User: How can a small protein grip a helical surface that mixes aromatic and aliphatic side chains with charged ones? The target is a MarR family winged helix-turn-helix transcriptional regulator from Nocardia.

Target sequence: MAEPCAAQVEALEELTRALVGIAWSGAHAAPPGVTFPQMRLLLVLQSLGRVPSSRLAAALGVNASSVTRLADKLEARGYLARGADPSNRSVVTVVVTESGERVVDQILQRRRAAFLAVLNRLPDTDRESTVAAARALAGAVSAASNTTVSAKSFEWEGSSS

Starting 84-residue minibinder: METYDVTIRALSDSEDVEKGKEVSWSVLVPDKKTLWNVILWAVLKNQFEGIFEITIRNGDKVTIITAKPDEDFNIEILSKKELN

Here is the predicted structure of the unmutated complex.
Amino acid sequence: MAEPCAAQVEALEELTRALVGIAWSGAHAAPPGVTFPQMRLLLVLQSLGRVPSSRLAAALGVNASSVTRLADKLEARGYLARGADPSNRSVVTVVVTESGERVVDQILQRRRAAFLAVLNRLPDTDRESTVAAARALAGAVSAASNTTVSAKSFEWEGSSS
Amino acid sequence: METYDVTIRALSDSEDVEKGKEVSWSVLVPDKKTLWNVILWAVLKNQFEGIFEITIRNGDKVTIITAKPDEDFNIEILSKKELN
Repeated sequence: MAEPCAAQVEALEELTRALVGIAWSGAHAAPPGVTFPQMRLLLVLQSLGRVPSSRLAAALGVNASSVTRLADKLEARGYLARGADPSNRSVVTVVVTESGERVVDQILQRRRAAFLAVLNRLPDTDRESTVAAARALAGAVSAASNTTVSAKSFEWEGSSS
Repeated sequence: METYDVTIRALSDSEDVEKGKEVSWSVLVPDKKTLWNVILWAVLKNQFEGIFEITIRNGDKVTIITAKPDEDFNIEILSKKELN
């Protein structure tokens, strides 16, 4: 079996940028006045459940002061609630409220629609093989998630100097 | 879906960012509104808190924006220039 080549890796990198762009377009379904960073926080928090705010900051890849400012805005709108960790009262936890869950659901519904539109643009003969390839990739990513690739691999990543 | 090349460069020193810090990436997005959301996130994630320059390239078209963040994590545009 031949080893993967640079062109094959490059194709996956191109696919990743496209998928991230599509996934983020769903944020347009949010209520007026909820900014994109606030929505990003809600989406990530919904997937994590109730967690310490430090874990949310790590998952978002942003500093603690930014998480605090975003969370303050979301709490004021009733989309996020703070609490204390039962096992350690000095640890502040955060969770998405029922109202925040409805916002997340609207965003995810829009994202699903965007992926459906992509699938509809594929020739009918390519759809099944594309889905099979996507499942194979997801399986490979899941198998590697203990070492190098995480759920965050679908997030946008910028170059830093 | 269109591909944009984006660069953000600090034009002033701020608490966490030295003047001249730069990040660049390419993104494929369905519309400019989504592109703007990607830029907003990048500004926050890289802690651009002072005056910075955003360069957006789409083929031969180049847009250069001088901006700063506002208190709601939006971007206040100070000037905008389009080339070609």

Expert: It has to cover greasy patches without stranding polar groups away from water. All structures and binding effects here are computed and may be mistaken. Each step edits the binder and is compared with the baseline, the best design so far.

User: What happens with Asp16→Glu and Leu28→Gln? Asp16, in a loop, grazes target Asn63, and strand residue Leu28 rests on target Ala18.

Expert: The pair ranks about the same, so the baseline stays. The variant's placement is too uncertain to read contacts from.

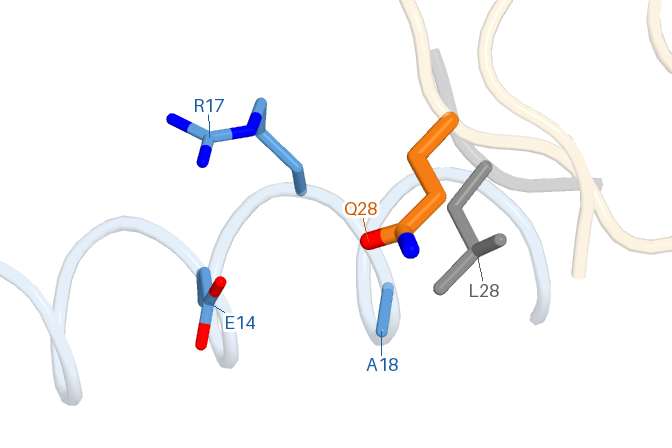
Leu28→Gln near target Glu14, Arg17 and Ala18, with the old side chain gray, the new one orange and target residues blue. Here and below, any dashes link polar atoms that lie close in one sampled model; only those that persist from model to model count as bonds in the text.

User: What about Glu15→Lys, Asn37→Tyr, Leu40→Gln and Phe73→Leu? Glu15 has no steady contact. On the first helix, Asn37 meets target Phe36 and Leu40 brushes it, while strand residue Phe73 lies against target Arg69 and Leu70.

Expert: This is a predicted gain, and all four carry forward. Tyr37 spreads across target Trp24, Ala27, His28 and Phe36 and hydrogen bonds to His28. Leu73 adds target Ser66, Gln40 skims target Phe36 and Pro37, and Lys15 stays free. A ring plausibly suits that aromatic patch, but no edit is isolated.

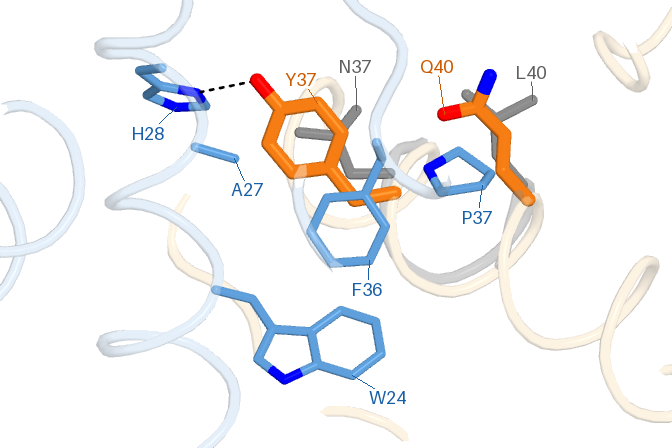
Asn37→Tyr and Leu40→Gln with target Trp24, Ala27, His28, Phe36 and Pro37.

User: And Leu44→Asn alone? This helix leucine sits against target Pro37 and Val62.

Expert: A large predicted gain makes it the baseline. Asn44 touches the target only lightly, but the binder shifts: its Ser26 meets target Arg17, its Val27 meets target Val20, and its Leu28 forms a backbone hydrogen bond with Arg17. The benefit probably comes from this new seating.

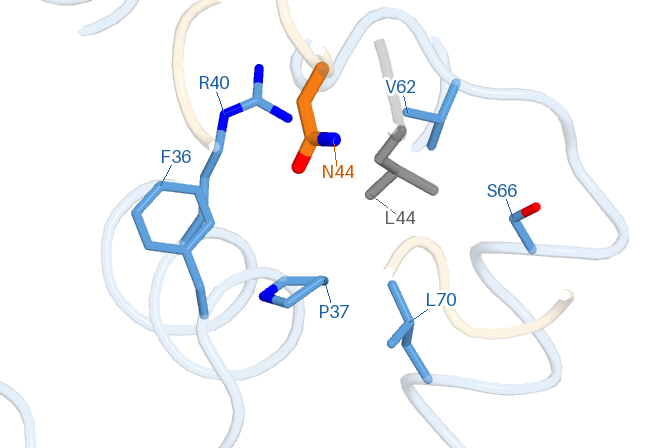
Leu44→Asn with target Phe36, Pro37, Arg40, Val62, Ser66 and Leu70.

User: How do Trp25→Leu and Asp72→Glu fare? Strand residue Trp25 has no steady contact at this point, and loop residue Asp72 forms salt bridges with target Arg69 and Lys73.

Expert: They rank better, and both are kept. Leu25 has no steady partner either, while Glu72 retains only the Lys73 bridge. Binder Lys45 no longer sits close to the like-charged target Arg40, which may help, but the cause is unclear.

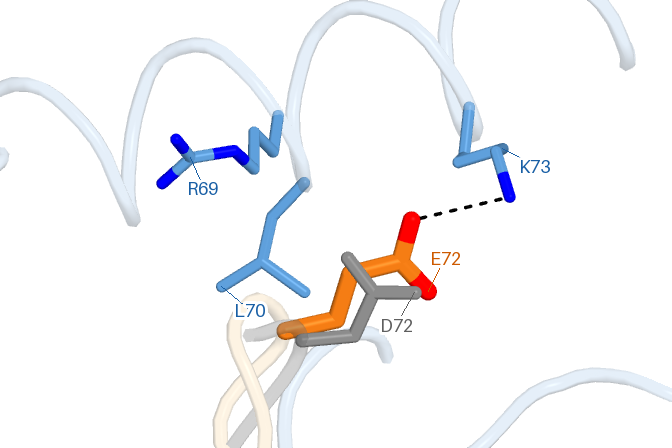
Asp72→Glu with target Arg69, Leu70 and Lys73.

User: What of Thr34→Gly with Gln47→Arg? Helix residue Thr34 touches target Ser25 and hydrogen bonds to target His28. Loop residue Gln47 rests on target Gly61 and bonds to its backbone.

Expert: The pair is computed to be unfavorable and is dropped. Arg47 keeps the backbone bond, but Gly34 merely grazes His28. Losing the threonine's hydroxyl could be the cost, and glycine also tends to loosen helices.

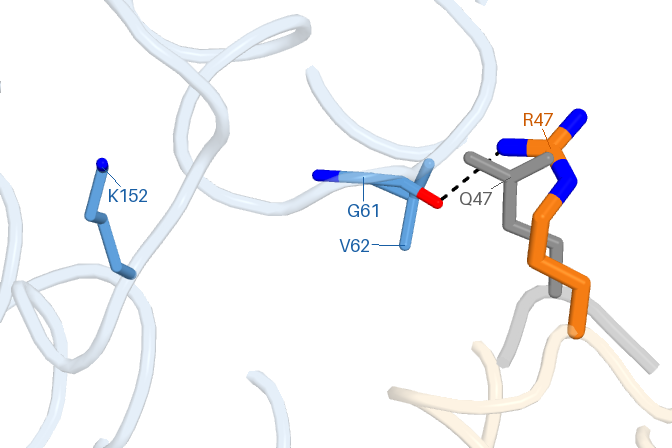
Gln47→Arg with target Gly61, Val62 and Lys152.

User: Then Ser26→Glu and Leu73→Tyr? Ser26 lies along target Arg17, and Leu73 contacts target Pro37, Val62 and Ser66.

Expert: They give a predicted loss, so the baseline holds. Glu26 gains a salt bridge with Arg17 and Tyr73 keeps the same neighbors, but binder Gln47 loses its bond to target Gly61. The bulkier ring may nudge that region apart.

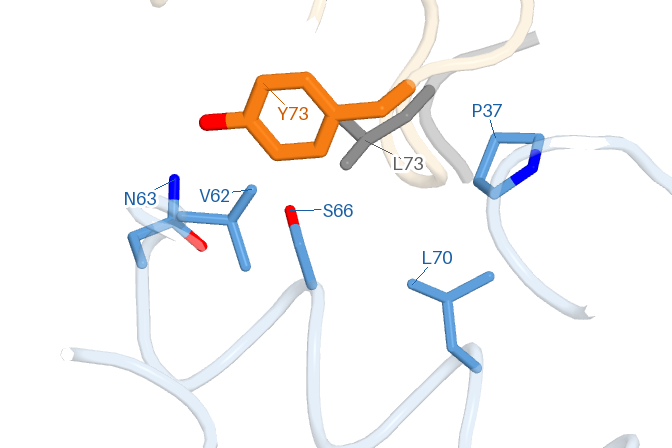
Leu73→Tyr with target Pro37, Val62, Asn63, Ser66 and Leu70.

User: What about Trp41→Val and Glu71→Tyr? Helix residue Trp41 touches target Trp24, Phe36 and Trp156 and hydrogen bonds to target Glu155. Loop residue Glu71 forms a salt bridge with target Arg69.

Expert: These are predicted to weaken binding greatly, and neither is kept. Val41 reaches only Trp24 and Phe36, and Tyr71 trades the salt bridge for a backbone hydrogen bond. Either the smaller side chain or the lost charge could be responsible.

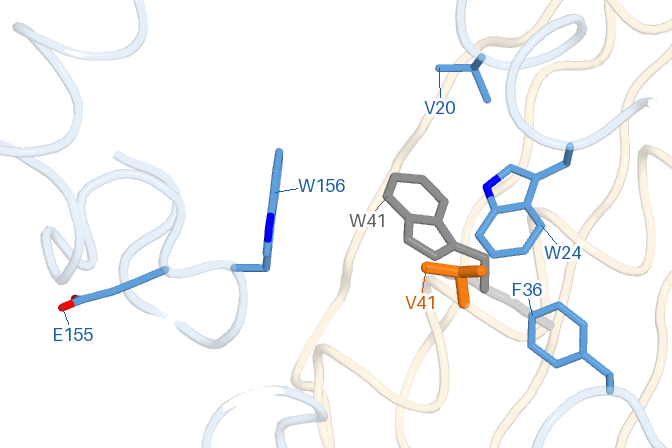
Trp41→Val with target Val20, Trp24, Phe36, Glu155 and Trp156.

User: And Thr34→Gln with Leu73→Phe? Thr34 still engages target Ser25 and His28, and Leu73 target Pro37, Val62 and Ser66.

Expert: This ranks far worse and is discarded. No reliable pose emerges. Both side chains grow, so crowding is conceivable, though the starting design accommodates Phe73 in its different seating.

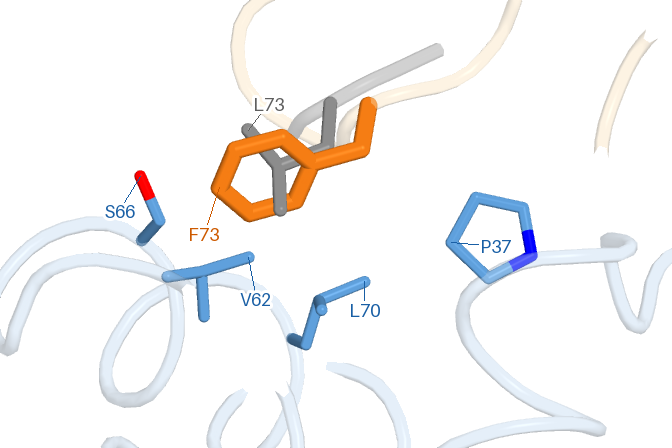
Leu73→Phe with target Pro37, Val62, Ser66 and Leu70.

User: What does Lys45→Val do? This helix lysine just brushes target Arg40 and Lys152.

Expert: It is predicted to be tolerated, leaving the baseline unchanged. Val45 only skims target Arg40 and Glu155, so the position seems peripheral.

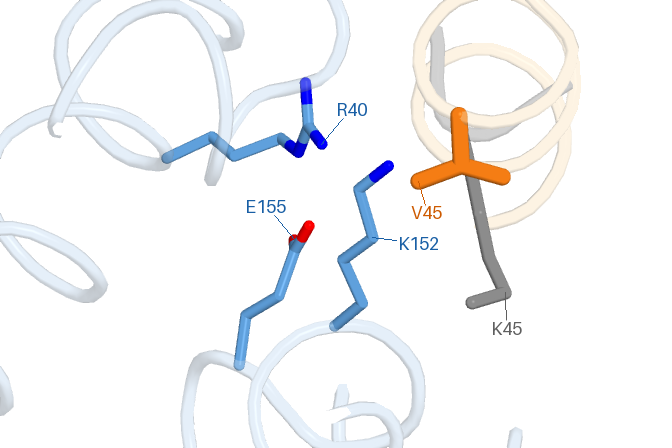
Lys45→Val with target Arg40, Lys152 and Glu155.

User: How about Pro30→Ala and Asn44→Leu? Loop residue Pro30 has no steady contact, and Asn44 now leans on target Arg40.

Expert: Together they are predicted to be advantageous and become the baseline. Ala30 stays free, while Leu44 covers target Phe36, Pro37 and Arg40, and binder Asp31 gains a hydrogen bond to target His28. Removing this same leucine ranks far better earlier, so its value seems to depend on the seating and surrounding edits. Ala30 may contribute too.

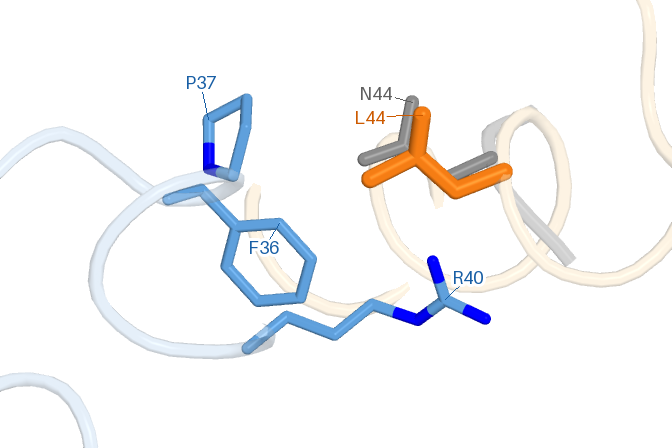
Asn44→Leu with target Phe36, Pro37 and Arg40.

User: What happens with Gln40→Thr and Trp41→Asp? Gln40 rests on target Phe36, while Trp41 contacts target Trp24 and Phe36 and bonds to Glu155.

Expert: The result ranks worse and is set aside. Thr40 still meets Phe36, and Asp41 keeps both aromatic neighbors, swapping the Glu155 bond for a salt bridge with target Arg40. Binder Leu44 loses target Phe36 and Pro37, which may explain the cost.

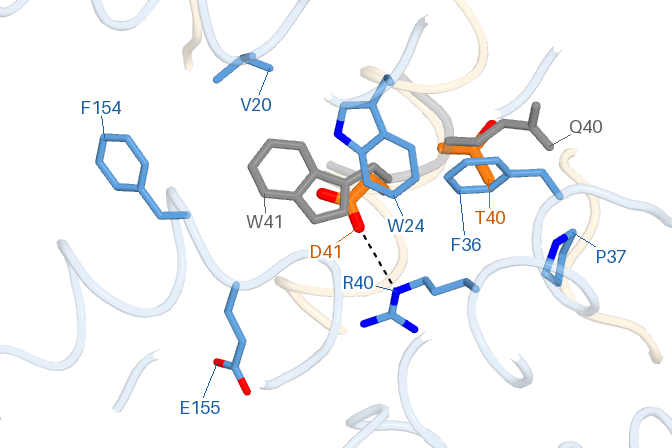
Trp41→Asp and Gln40→Thr with target Val20, Trp24, Phe36, Pro37, Arg40, Phe154 and Glu155.

User: And Trp41→Asp with Arg9→Lys instead? Trp41 starts from the same contacts, and strand residue Arg9 has no steady partner.

Expert: That is computed to be about neutral, and the baseline stands. Lys9 stays free. Asp41 again bridges to target Arg40, perhaps offsetting the lost ring, and binder Leu44 loses only target Pro37. Tryptophan thus looks replaceable, which casts suspicion on Thr40 in the previous step.

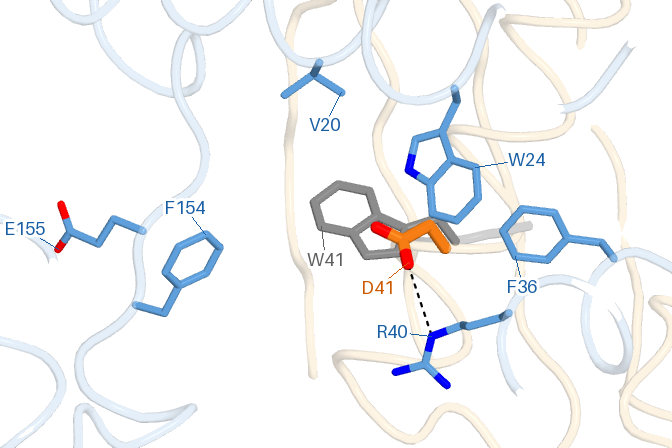
Trp41→Asp with target Val20, Trp24, Phe36, Arg40, Phe154 and Glu155.

User: What about Leu28→Met? Leu28 lies against target Arg17 and Ala18 and makes a backbone hydrogen bond with Arg17.

Expert: It ranks about level, so leucine stays. Met28 loses the packing but keeps the bond, suggesting that the backbone matters more here.

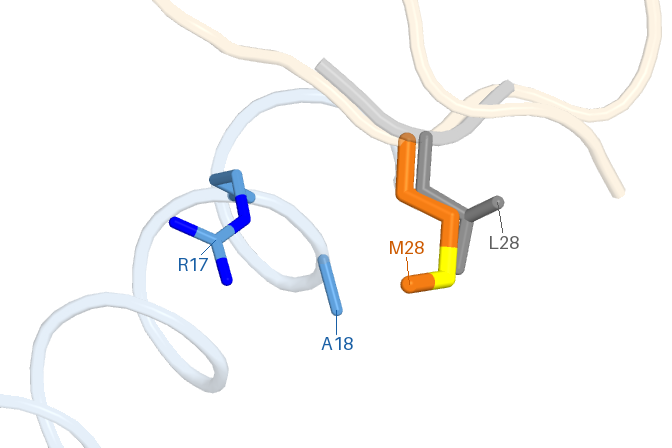
Leu28→Met with target Arg17 and Ala18.

User: And Leu44→Lys with Glu72→Lys? Leu44 covers target Phe36, Pro37 and Arg40, and Glu72 pairs with target Lys73.

Expert: The pair is predicted to be severely damaging and is not kept. There is no trustworthy pose, but repulsion is a reasonable inference, since each edit puts a positive charge where the target already has one.

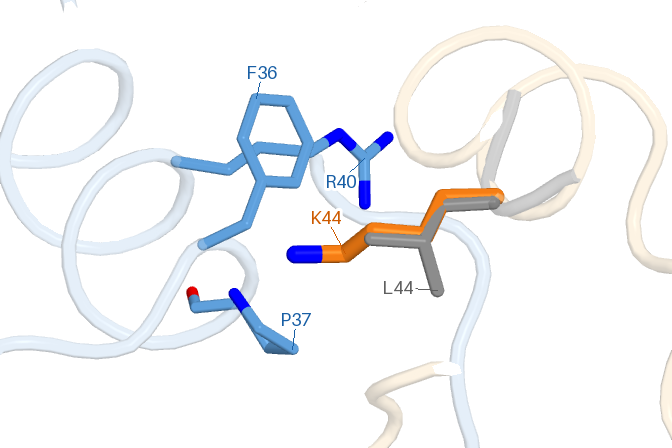
Leu44→Lys laid onto the baseline's pose, with target Phe36, Pro37 and Arg40.

User: What does Val38→Met do? This helix valine nestles against target Val20 and Trp24.

Expert: It brings a large predicted loss, so valine stays. Met38 touches the same residues, but the binder shifts, and its Ser26, Val27 and Leu28 lose their packing or backbone bond with target Arg17 and Val20. The longer side chain probably cannot fit without dislodging that strand.

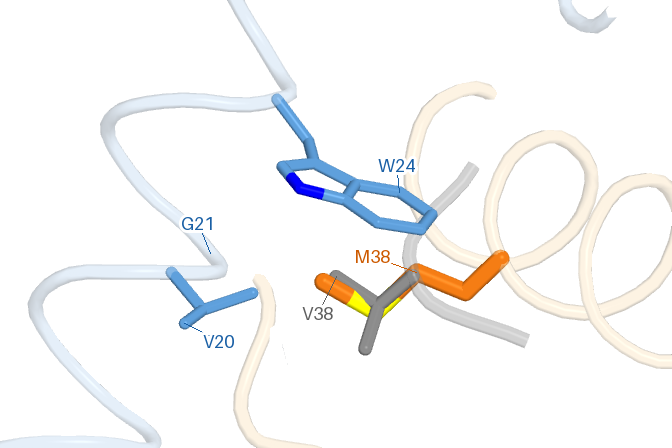
Val38→Met with target Val20, Gly21 and Trp24.

User: Which design comes out best overall?

Expert: The baseline established by Pro30→Ala and Asn44→Leu ranks far better than the start, with a confidently predicted interface. It carries Glu15→Lys, Trp25→Leu, Pro30→Ala, Asn37→Tyr, Leu40→Gln, Asp72→Glu and Phe73→Leu, with position 44 back at leucine.

Final sequence: METYDVTIRALSDSKDVEKGKEVSLSVLVADKKTLWYVIQWAVLKNQFEGIFEITIRNGDKVTIITAKPDEELNIEILSKKELN

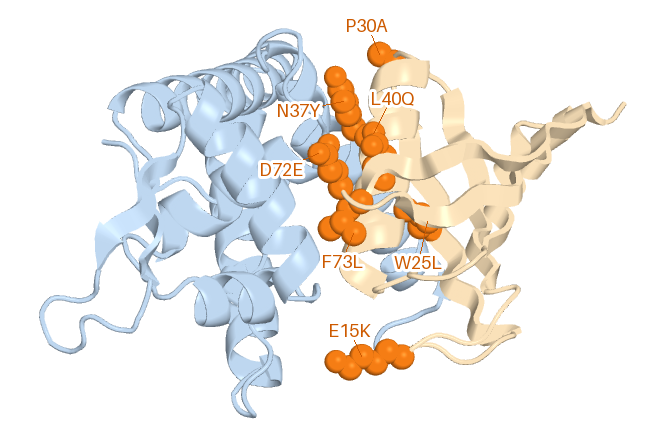
The final complex, with the target pale blue, the binder pale orange and side chains that differ from the start as orange spheres.

User: So what does this target want from a binder?

Expert: The predictions favor a helix laid across target Trp24, His28 and Phe36, with binder strand residues 26 to 28 against target Arg17 and Val20, secured by a backbone hydrogen bond. The clearest side-chain preference is a compact valine at binder position 38.

Mostly from combined edits, they also favor the binder's hydrogen-bonding Thr34, aromatic Tyr37, long Gln40 and aliphatic Leu73, plus Leu44 in this seating. Acidic binder residues at 71 and 72 complement target Arg69 and Lys73. Binder position 41 accepts tryptophan or, in one pairing, aspartate, and the side chains at 28 and 45 allow some freedom.

The predictions argue against extra length at binder position 38 and, less directly, rings at 73 or positive charges facing target Arg40 and Lys73. A new salt bridge is no guarantee of a predicted gain if contacts elsewhere give way.